A lysine in a loop of the glycine cleavage system H protein, the conserved residue that carries its lipoyl cofactor, lay within the site studied here. The target was a fungal (saccharomyceta) form of this protein, and the starting design was a helical minibinder of 63 residues. All structures were modelled, and every effect on binding was predicted from them rather than measured.

Target sequence: MNGSFCPTLTGTLTDTELPATVGITDYAQTALGDVVYVELPVEGDGVEAGDAIGAIESVKSASDIFSPVSGTVVEANAELVRNPGLINGGGAEDDGWICKIEVKDSKEIETLMDKAGYDAYVKGLGH

Starting binder: SPEREVFRKIREEEFKDEKEFKEFLDRELEKTLKRFGDDEEKKNEIREFFDLMFELMKPLLFR

Predicted complex (target, then binder):
């Protein structure tokens, strides 16, 4: 009997400013349940869209996290090491972000965003 | 990763109380530490992981 669900998650962009902020959706955190461990992406790694960049473990299940974009991981959310529950309770798309990626090709962002989000992202490229 | 292997095992077990859970984690810690030989920095990270895991999961597994 398969007693657990192991969903595969594609990370989503939670902020349109640079660097791109990657997290999981509120729907995904609800499906996972109480999060107890996050295997964070490695700062400095180059990643491609679709790469497994980390993982989330909950009491009831586990899931790999796949990058939505290609680029370089410039920051991982170290708060998740000691407080993985930040992902629950409405935090998945806010304080519970996973990592920030400096995107290598802005065209990838365009295909993921609505117009307002894209305009904010382009403004960020100007520094 | 050794951390993720522990979670799979936890999901496969049924623990009566905190004592059983702690005893399980202590056994798994010992097995895991043997895999890293003389790498004391990694072994300390693993000890910290198991300590944190006990505290985080305790309230979620037992009422």
């Amino acid at each position: 009997m398969n007693g657990s669900f192991c969903p595969t998650l594609t990370g989503t962009l939670t902020d349109t400013e640079l660097p791109a902020t990657v997290g999981i959706t509120d729907y995904a955190q609800t499906a996972l349940g109480d999060v107890v461990y996050v295997e964070l992406p490695v700062e400095g790694d180059g990643v491609e869209a679709g790469d497994a960049i980390g993982a989330i473990e909950s009491v009831k299940s586990a899931s790999d996290i796949f990058s939505p974009v290609s680029g370089t991981v410039v920051e991982a959310n170290a708060e998740l090491v000691r407080n993985p529950g930040l992902i629950n309770g409405g935090g998945a798309e806010d304080d519970g972000w996973i990592c920030k990626i400096e995107v290598k090709d802005s065209k990838e962002i365009e295909t993921l965003m609505d117009k307002a989000g894209y305009d904010a992202y382009v403004k960020g490229l100007g520094h | 990763s050794p951390e993720r292997e522990v979670f799979r095992k936890i999901r496969e077990e049924e623990f009566k109380d905190e004592k059983e859970f702690k005893e399980f984690l202590d056994r798994e810690l010992e097995k895991t530490l043997k895999r890293f030989g003389d790498d004391e920095e990694k072994k300390n990270e693993i000890r910290e992981f198991f300590d944190l895991m006990f505290e985080l999961m305790k309230p979620l597994l037992f009422r």

The binder's first and third helices faced the target's strands around Tyr37 and Glu57, the loop bearing Lys60, and a helical patch around Pro84. Each candidate introduced substitutions into the baseline, the best binder so far, and was compared with it.

## Candidate 1: Leu60Lys

Leu60, in the binder's third helix, rested against target Asp34 and Val59. Leu60Lys was predicted to be unfavorable for binding. Lysine kept both neighbors and formed a salt bridge with Asp34, while binder Leu56 reached target Val36. The exposed ion pair probably could not compensate for losing a branched hydrocarbon beside Val59.

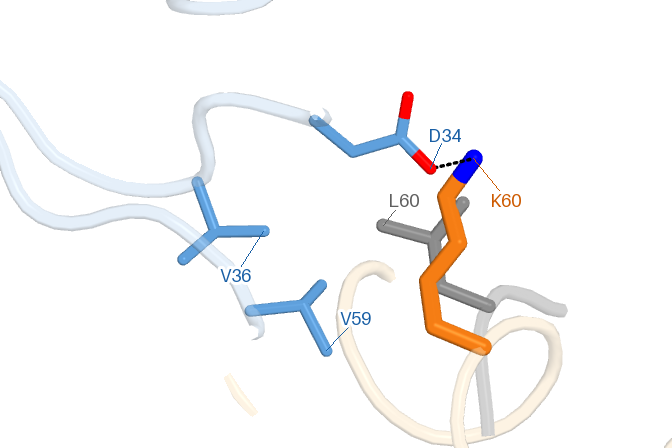
Leu60Lys beside target Asp34, Val36 and Val59, with the old side chain gray, the new one orange and target residues blue. In every panel, a dashed line is a polar contact in that particular model; the text follows the consensus of the predictions, so the two can differ.

## Candidate 2: Arg11Leu

Arg11, in the first helix, paired with target Glu57, hydrogen-bonded to the backbone of Ser58 and Ser61, and lay against Lys60 and Ser61. Swapping in leucine gave a much weaker predicted binder. No reliable pose emerged, plausibly because leucine offers neither charge nor side-chain hydrogen bonds.

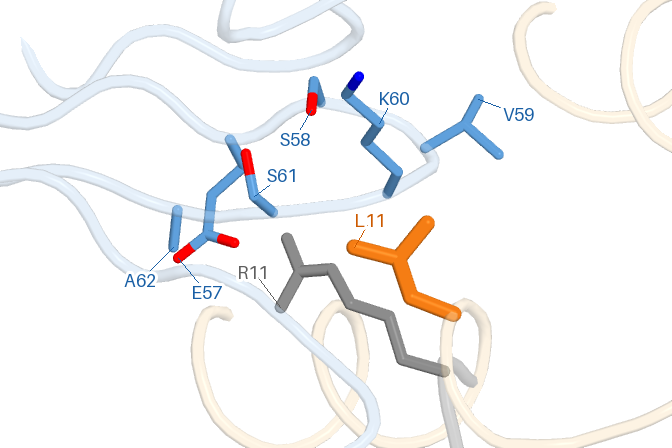
Arg11Leu laid onto the earlier pose, near target Glu57 through Ala62.

## Candidate 3: Glu3Lys

Glu3, in the first helix, leaned on target Tyr37. In the Glu3Lys variant, predicted recognition of the target improved, and this became the baseline. Lysine made the same contact, so the gain may have been electrostatic, since the target's Glu39, Glu57 and Asp64 make this face acidic.

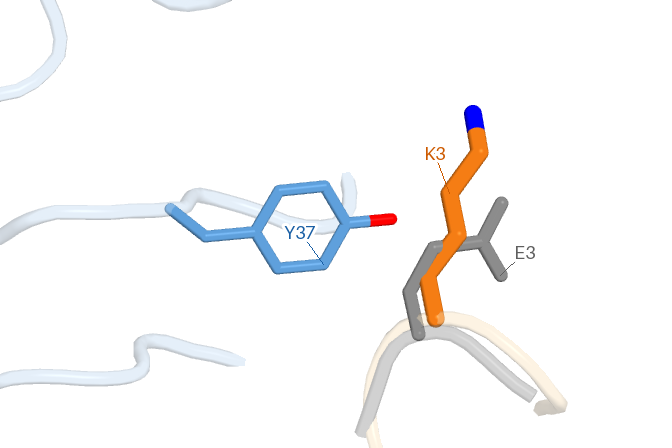
Glu3Lys beside target Tyr37.

## Candidate 4: Arg8His + Arg11Val

In the first helix, Arg8 had no persistent partner, whereas Arg11 engaged target Glu57 and the Lys60 loop. Arg8His + Arg11Val was computed to be highly unfavorable for binding. The complex could not be modelled with confidence. Losing Arg11 was the likelier cause, given Arg11Leu, although histidine's effect was not isolated.

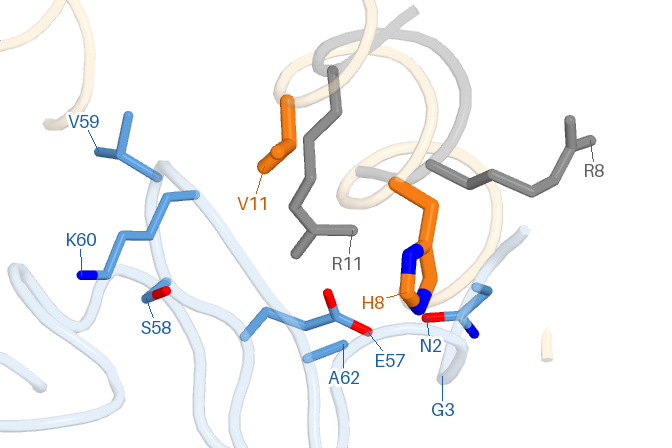
Arg8His + Arg11Val laid onto the earlier pose, near target Asn2, Glu57, Ser58 and Lys60.

## Candidate 5: Leu56Arg

Leu56, in the third helix, sat against target Pro84. With arginine there, the design was expected to bind about as well as the baseline, which was retained. Arg56 kept Pro84 and hydrogen-bonded to the backbone of target Val36, Val81 and Arg82, while binder Lys3 bonded to Tyr37. However, binder Ser1 lost its bond to Glu39, and Arg4 its packing against Ala55 and Glu57, so gains and losses may have cancelled.

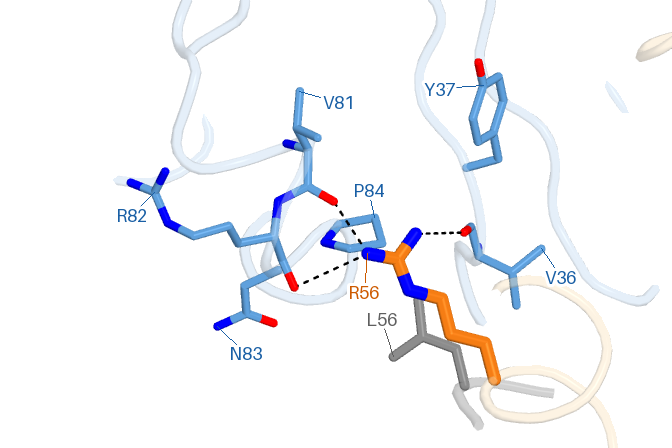
Leu56Arg among target Val36, Val81, Arg82 and Pro84.

## Candidate 6: Arg63Phe

Arg63, the binder's terminal residue, formed a salt bridge with target Asp34 in the baseline. Predicted recognition by the Arg63Phe variant was far poorer. No dependable pose was found. Phenylalanine cannot pair with aspartate, but that peripheral loss hardly explained so large an effect.

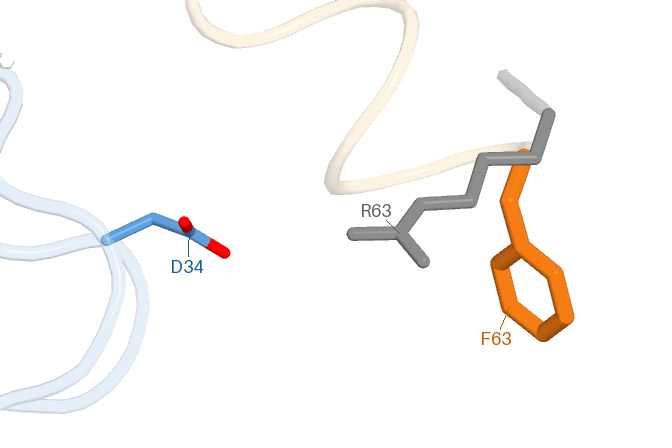
Arg63Phe with target Asp34.

## Candidate 7: Leu60Phe + Leu61Met

In the third helix, Leu60 met target Asp34 and Val59, while Leu61 only grazed Val59. Leu60Phe + Leu61Met was predicted to be strongly unfavorable for binding. The binder's placement became uncertain. A rigid ring may have crowded Val59, but the substitutions could not be judged separately.

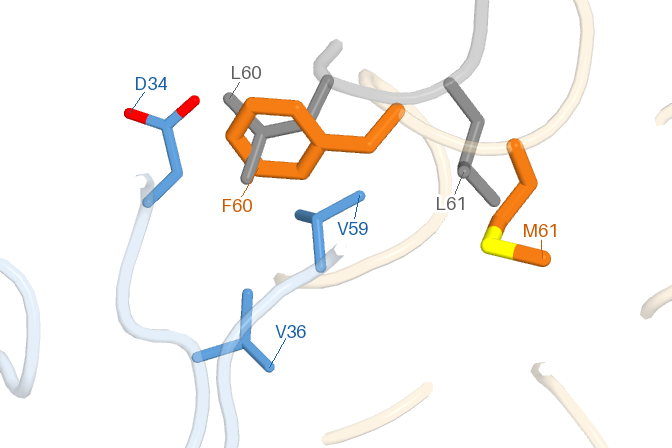
Leu60Phe + Leu61Met near target Asp34, Val36 and Val59.

## Candidate 8: Phe7Tyr + Arg8Met

Phe7, in the first helix, lay across target Val36, Tyr37 and Glu57, and Arg8 lacked a steady contact. Introducing Phe7Tyr + Arg8Met left a far weaker predicted binder. It had no convincing pose. The added hydroxyl may have fitted poorly, or removing Arg8's positive charge may have mattered.

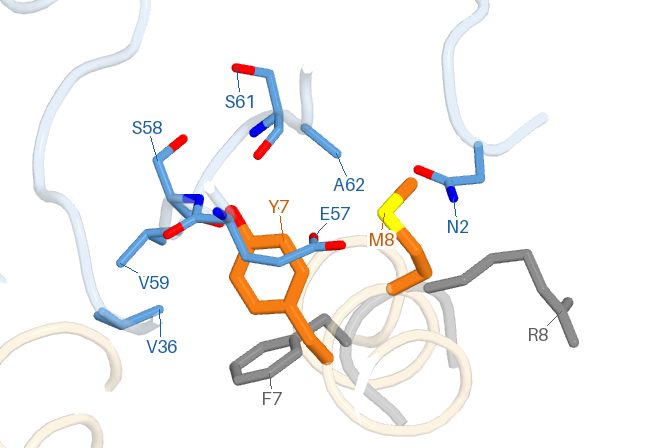
Phe7Tyr + Arg8Met laid onto the earlier pose, near target Val36, Glu57, Ser58 and Val59.

## Candidate 9: Arg4Val + Leu60Glu

Arg4, in the first helix, formed salt bridges with target Glu57 and Asp64 and touched Glu39 and Ala55; Leu60 adjoined target Asp34 and Val59. In the Arg4Val + Leu60Glu variant, computed recognition was much poorer. No reliable complex resulted. Either substitution could have been responsible, since valine cannot form salt bridges and glutamate would likely repel Asp34.

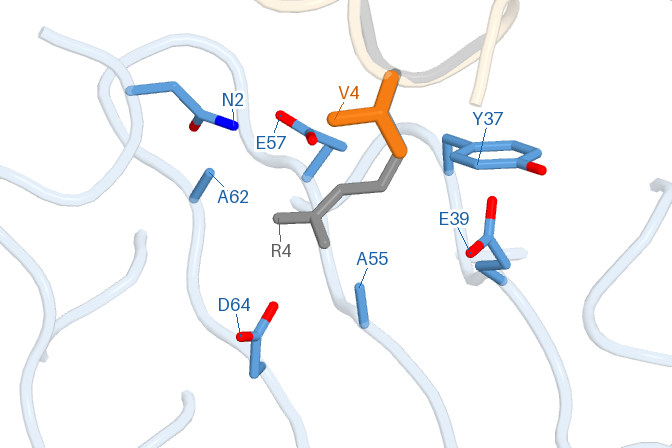
Arg4Val laid onto the earlier pose, near target Glu39, Ala55, Glu57 and Asp64.

## Candidate 10: Ser1Thr

Ser1, just ahead of the first helix, hydrogen-bonded to target Glu39. Ser1Thr was predicted to be unfavorable for binding. Threonine preserved the bond, so the contacts did not explain the decline.

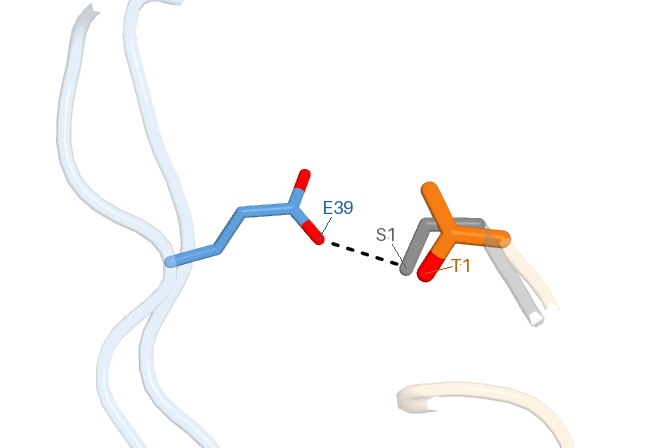
Ser1Thr beside target Glu39.

## Candidate 11: Leu52Tyr

Leu52, in the third helix, only brushed target Val81 and Arg82. Exchanging it for tyrosine produced a weaker predicted binder. The ring added just a glancing contact with target Pro84. Binder Leu56 shifted from Pro84 to Val36, Met57 lost Val36, and Arg4 gained Tyr37, suggesting that the extra bulk disturbed existing packing.

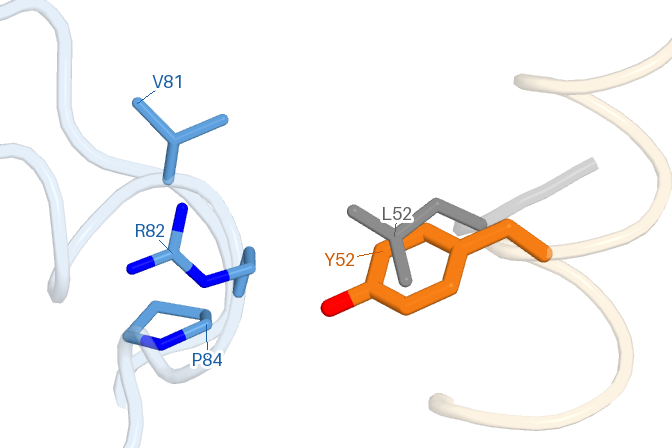
Leu52Tyr near target Val81, Arg82 and Pro84.

## Candidate 12: Leu56Phe

Leu56 supplied the third helix's contact with target Pro84. In the Leu56Phe variant, predicted recognition fell far below the baseline. The model gave no trustworthy pose. Because the long, flexible arginine had been tolerated, the difficulty was probably the ring's width and rigidity.

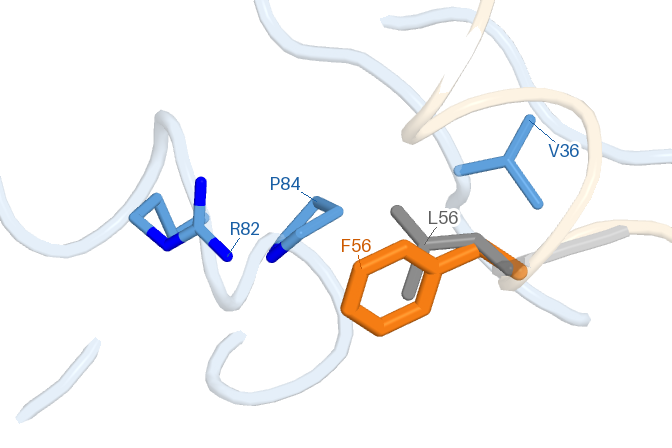
Leu56Phe laid onto the earlier pose, near target Val36, Arg82 and Pro84.

## Candidate 13: Phe7Ile

Phe7 covered target Val36, Tyr37 and Glu57. Phe7Ile was computed to be favorable for binding and was carried forward with Lys3. Isoleucine retained Tyr37 and Glu57 but not Val36, and binder Arg4 now also lay against Tyr37. A more compact hydrophobic side chain may have let the first helix settle better on the strands.

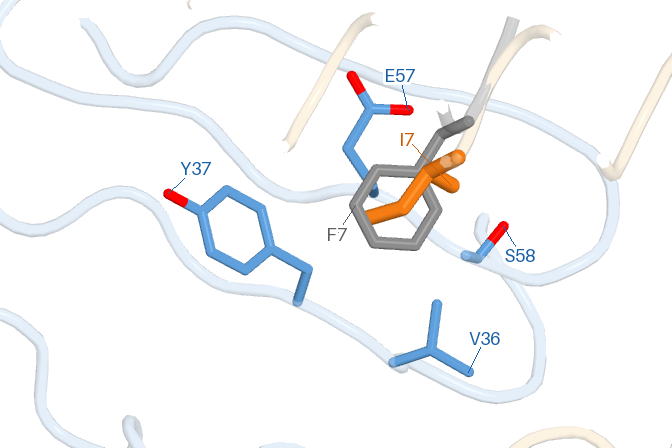
Phe7Ile beside target Val36, Tyr37, Glu57 and Ser58.

## Candidate 14: Arg11Leu with Ile7 present

In the new baseline, Arg11 kept its bonds to target Glu57, Ser58 and Ser61 and lay along Val59, Lys60 and Ser61. Swapping in leucine again gave a much weaker predicted binder. The pose was unresolved, suggesting that the design still depended on arginine's polar network.

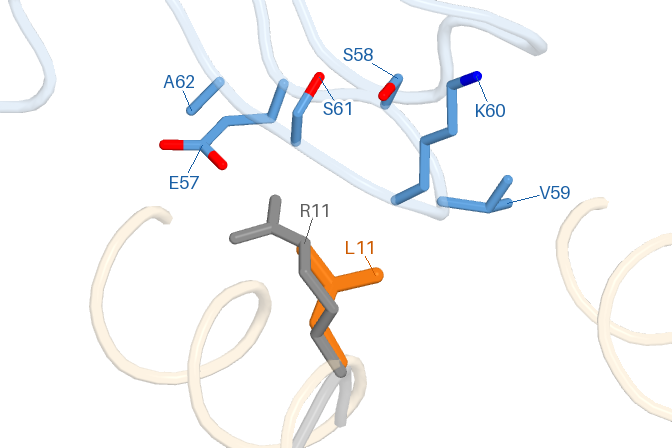
Arg11Leu laid onto the Ile7 baseline's pose, near target Glu57 through Ala62.

## Candidate 15: Ser1Lys + Arg4Ser

Ser1 bonded to target Glu39, while Arg4 paired with Glu57 and Asp64 and rested on Tyr37 and Ala55. Predicted recognition by the Ser1Lys + Arg4Ser variant was far poorer. Lys1 merely touched Glu39, and Ser4 made only a hydrogen bond to Glu57. The lost salt bridges were a plausible cause, though both positions had changed.

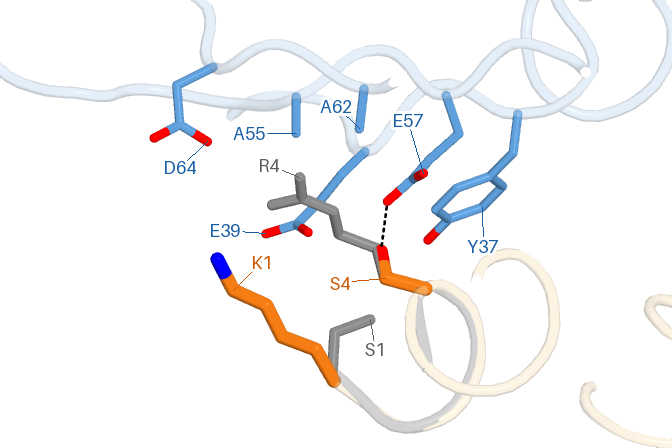
Ser1Lys + Arg4Ser near target Tyr37, Glu39, Glu57 and Asp64.

## Candidate 16: Arg4Asp

Arg4 linked target Glu57 and Asp64 while contacting Tyr37 and Ala55. Arg4Asp was predicted to be severely unfavorable for binding. No credible pose remained. This single substitution isolated the position's importance, and a short acid presumably replaced attraction to the target's carboxylates with repulsion.

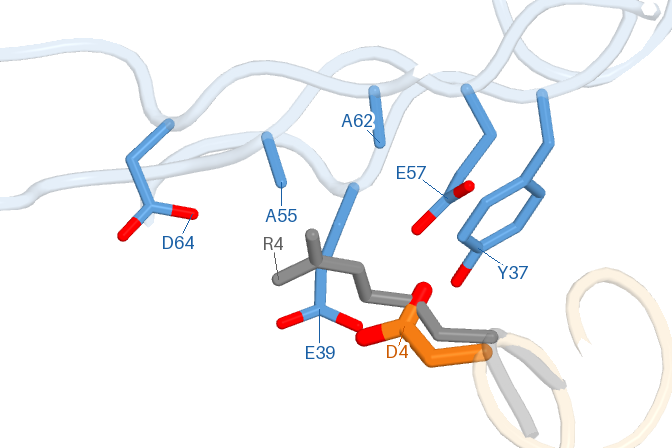
Arg4Asp laid onto the earlier pose, near target Glu39, Ala55, Glu57 and Asp64.

## Candidate 17: Lys3Phe

Lys3 lay against target Tyr37. With phenylalanine in its place, the binder was expected to be weaker. The Tyr37 contact persisted, but the distant salt bridge between binder Arg63 and target Asp34 disappeared. Since lysine outperformed both glutamate and phenylalanine, positive charge probably mattered more here than aromatic packing.

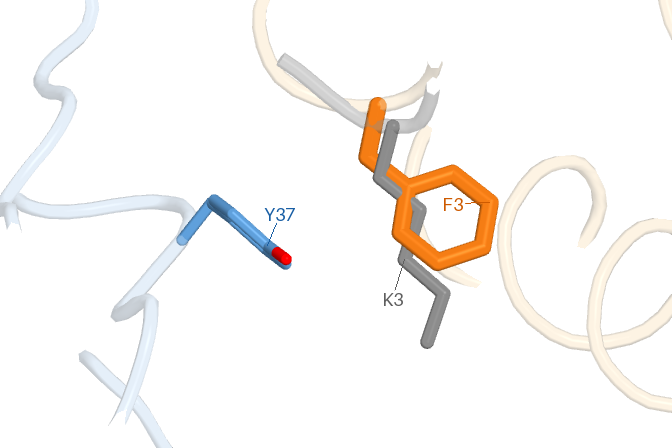
Lys3Phe beside target Tyr37.

## Candidate 18: Asp17Asn + Leu56Arg

Asp17, in a binder loop, had no lasting target contact, and Leu56 touched target Pro84. In the Asp17Asn + Leu56Arg variant, predicted recognition improved, and both substitutions were kept. Asn17 stayed clear of the target. Arg56 hydrogen-bonded to the backbone of target Val36, Val81 and Arg82 and packed against Val36 and Pro84, while binder Arg4 gained Glu39.

Unlike in candidate 5, the first helix lost no contacts. Leu56Arg alone had been neutral on that earlier baseline, so the gain could have reflected Arg56 in the presence of Ile7, the removal of Asp17's negative charge, or both.

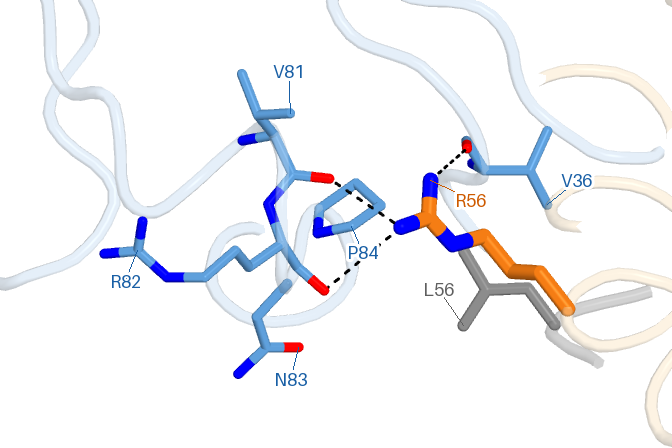
Leu56Arg among target Val36, Val81, Arg82 and Pro84.

## The resulting design and the target's preferences

The best design overall carried Glu3Lys + Phe7Ile + Asp17Asn + Leu56Arg. It was predicted to bind far better than the starting design, with a confidently modelled interface.

Final binder: SPKREVIRKIREEEFKNEKEFKEFLDRELEKTLKRFGDDEEKKNEIREFFDLMFERMKPLLFR

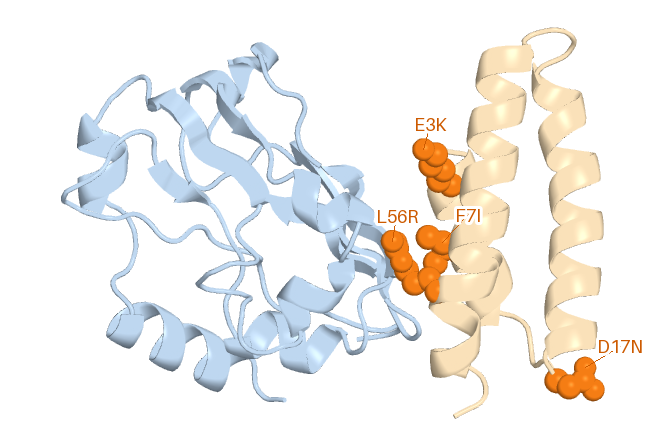
The final complex, with the target pale blue, the binder pale orange and side chains that differ from the start as orange spheres.

The predictions favored a positively charged first helix against the target's acidic strands. Binder Arg4 paired with target Glu57 and Asp64, and Arg11 joined Glu57 to the backbone of the Lys60 loop; every candidate that replaced either fared far worse. Around target Tyr37, the models preferred lysine at binder position 3 and a compact hydrophobic isoleucine at 7, which also reached Val36 in the final complex. Serine was preferred to threonine at position 1, beside target Glu39. Binder Phe49 on Tyr37 and Met57 on Val36 and Val59 added packing but were never varied.

In the third helix, the predictions favored leucine at position 60 against target Val59. Position 56 accepted leucine or arginine against target Pro84, with arginine also reaching the nearby backbone, and the terminal Arg63 was best left in place. The models argued against an acid at position 3 or 4, against trading Leu60 for a charge even when a salt bridge formed, and against new aromatic rings at positions 3, 52, 56 and 63.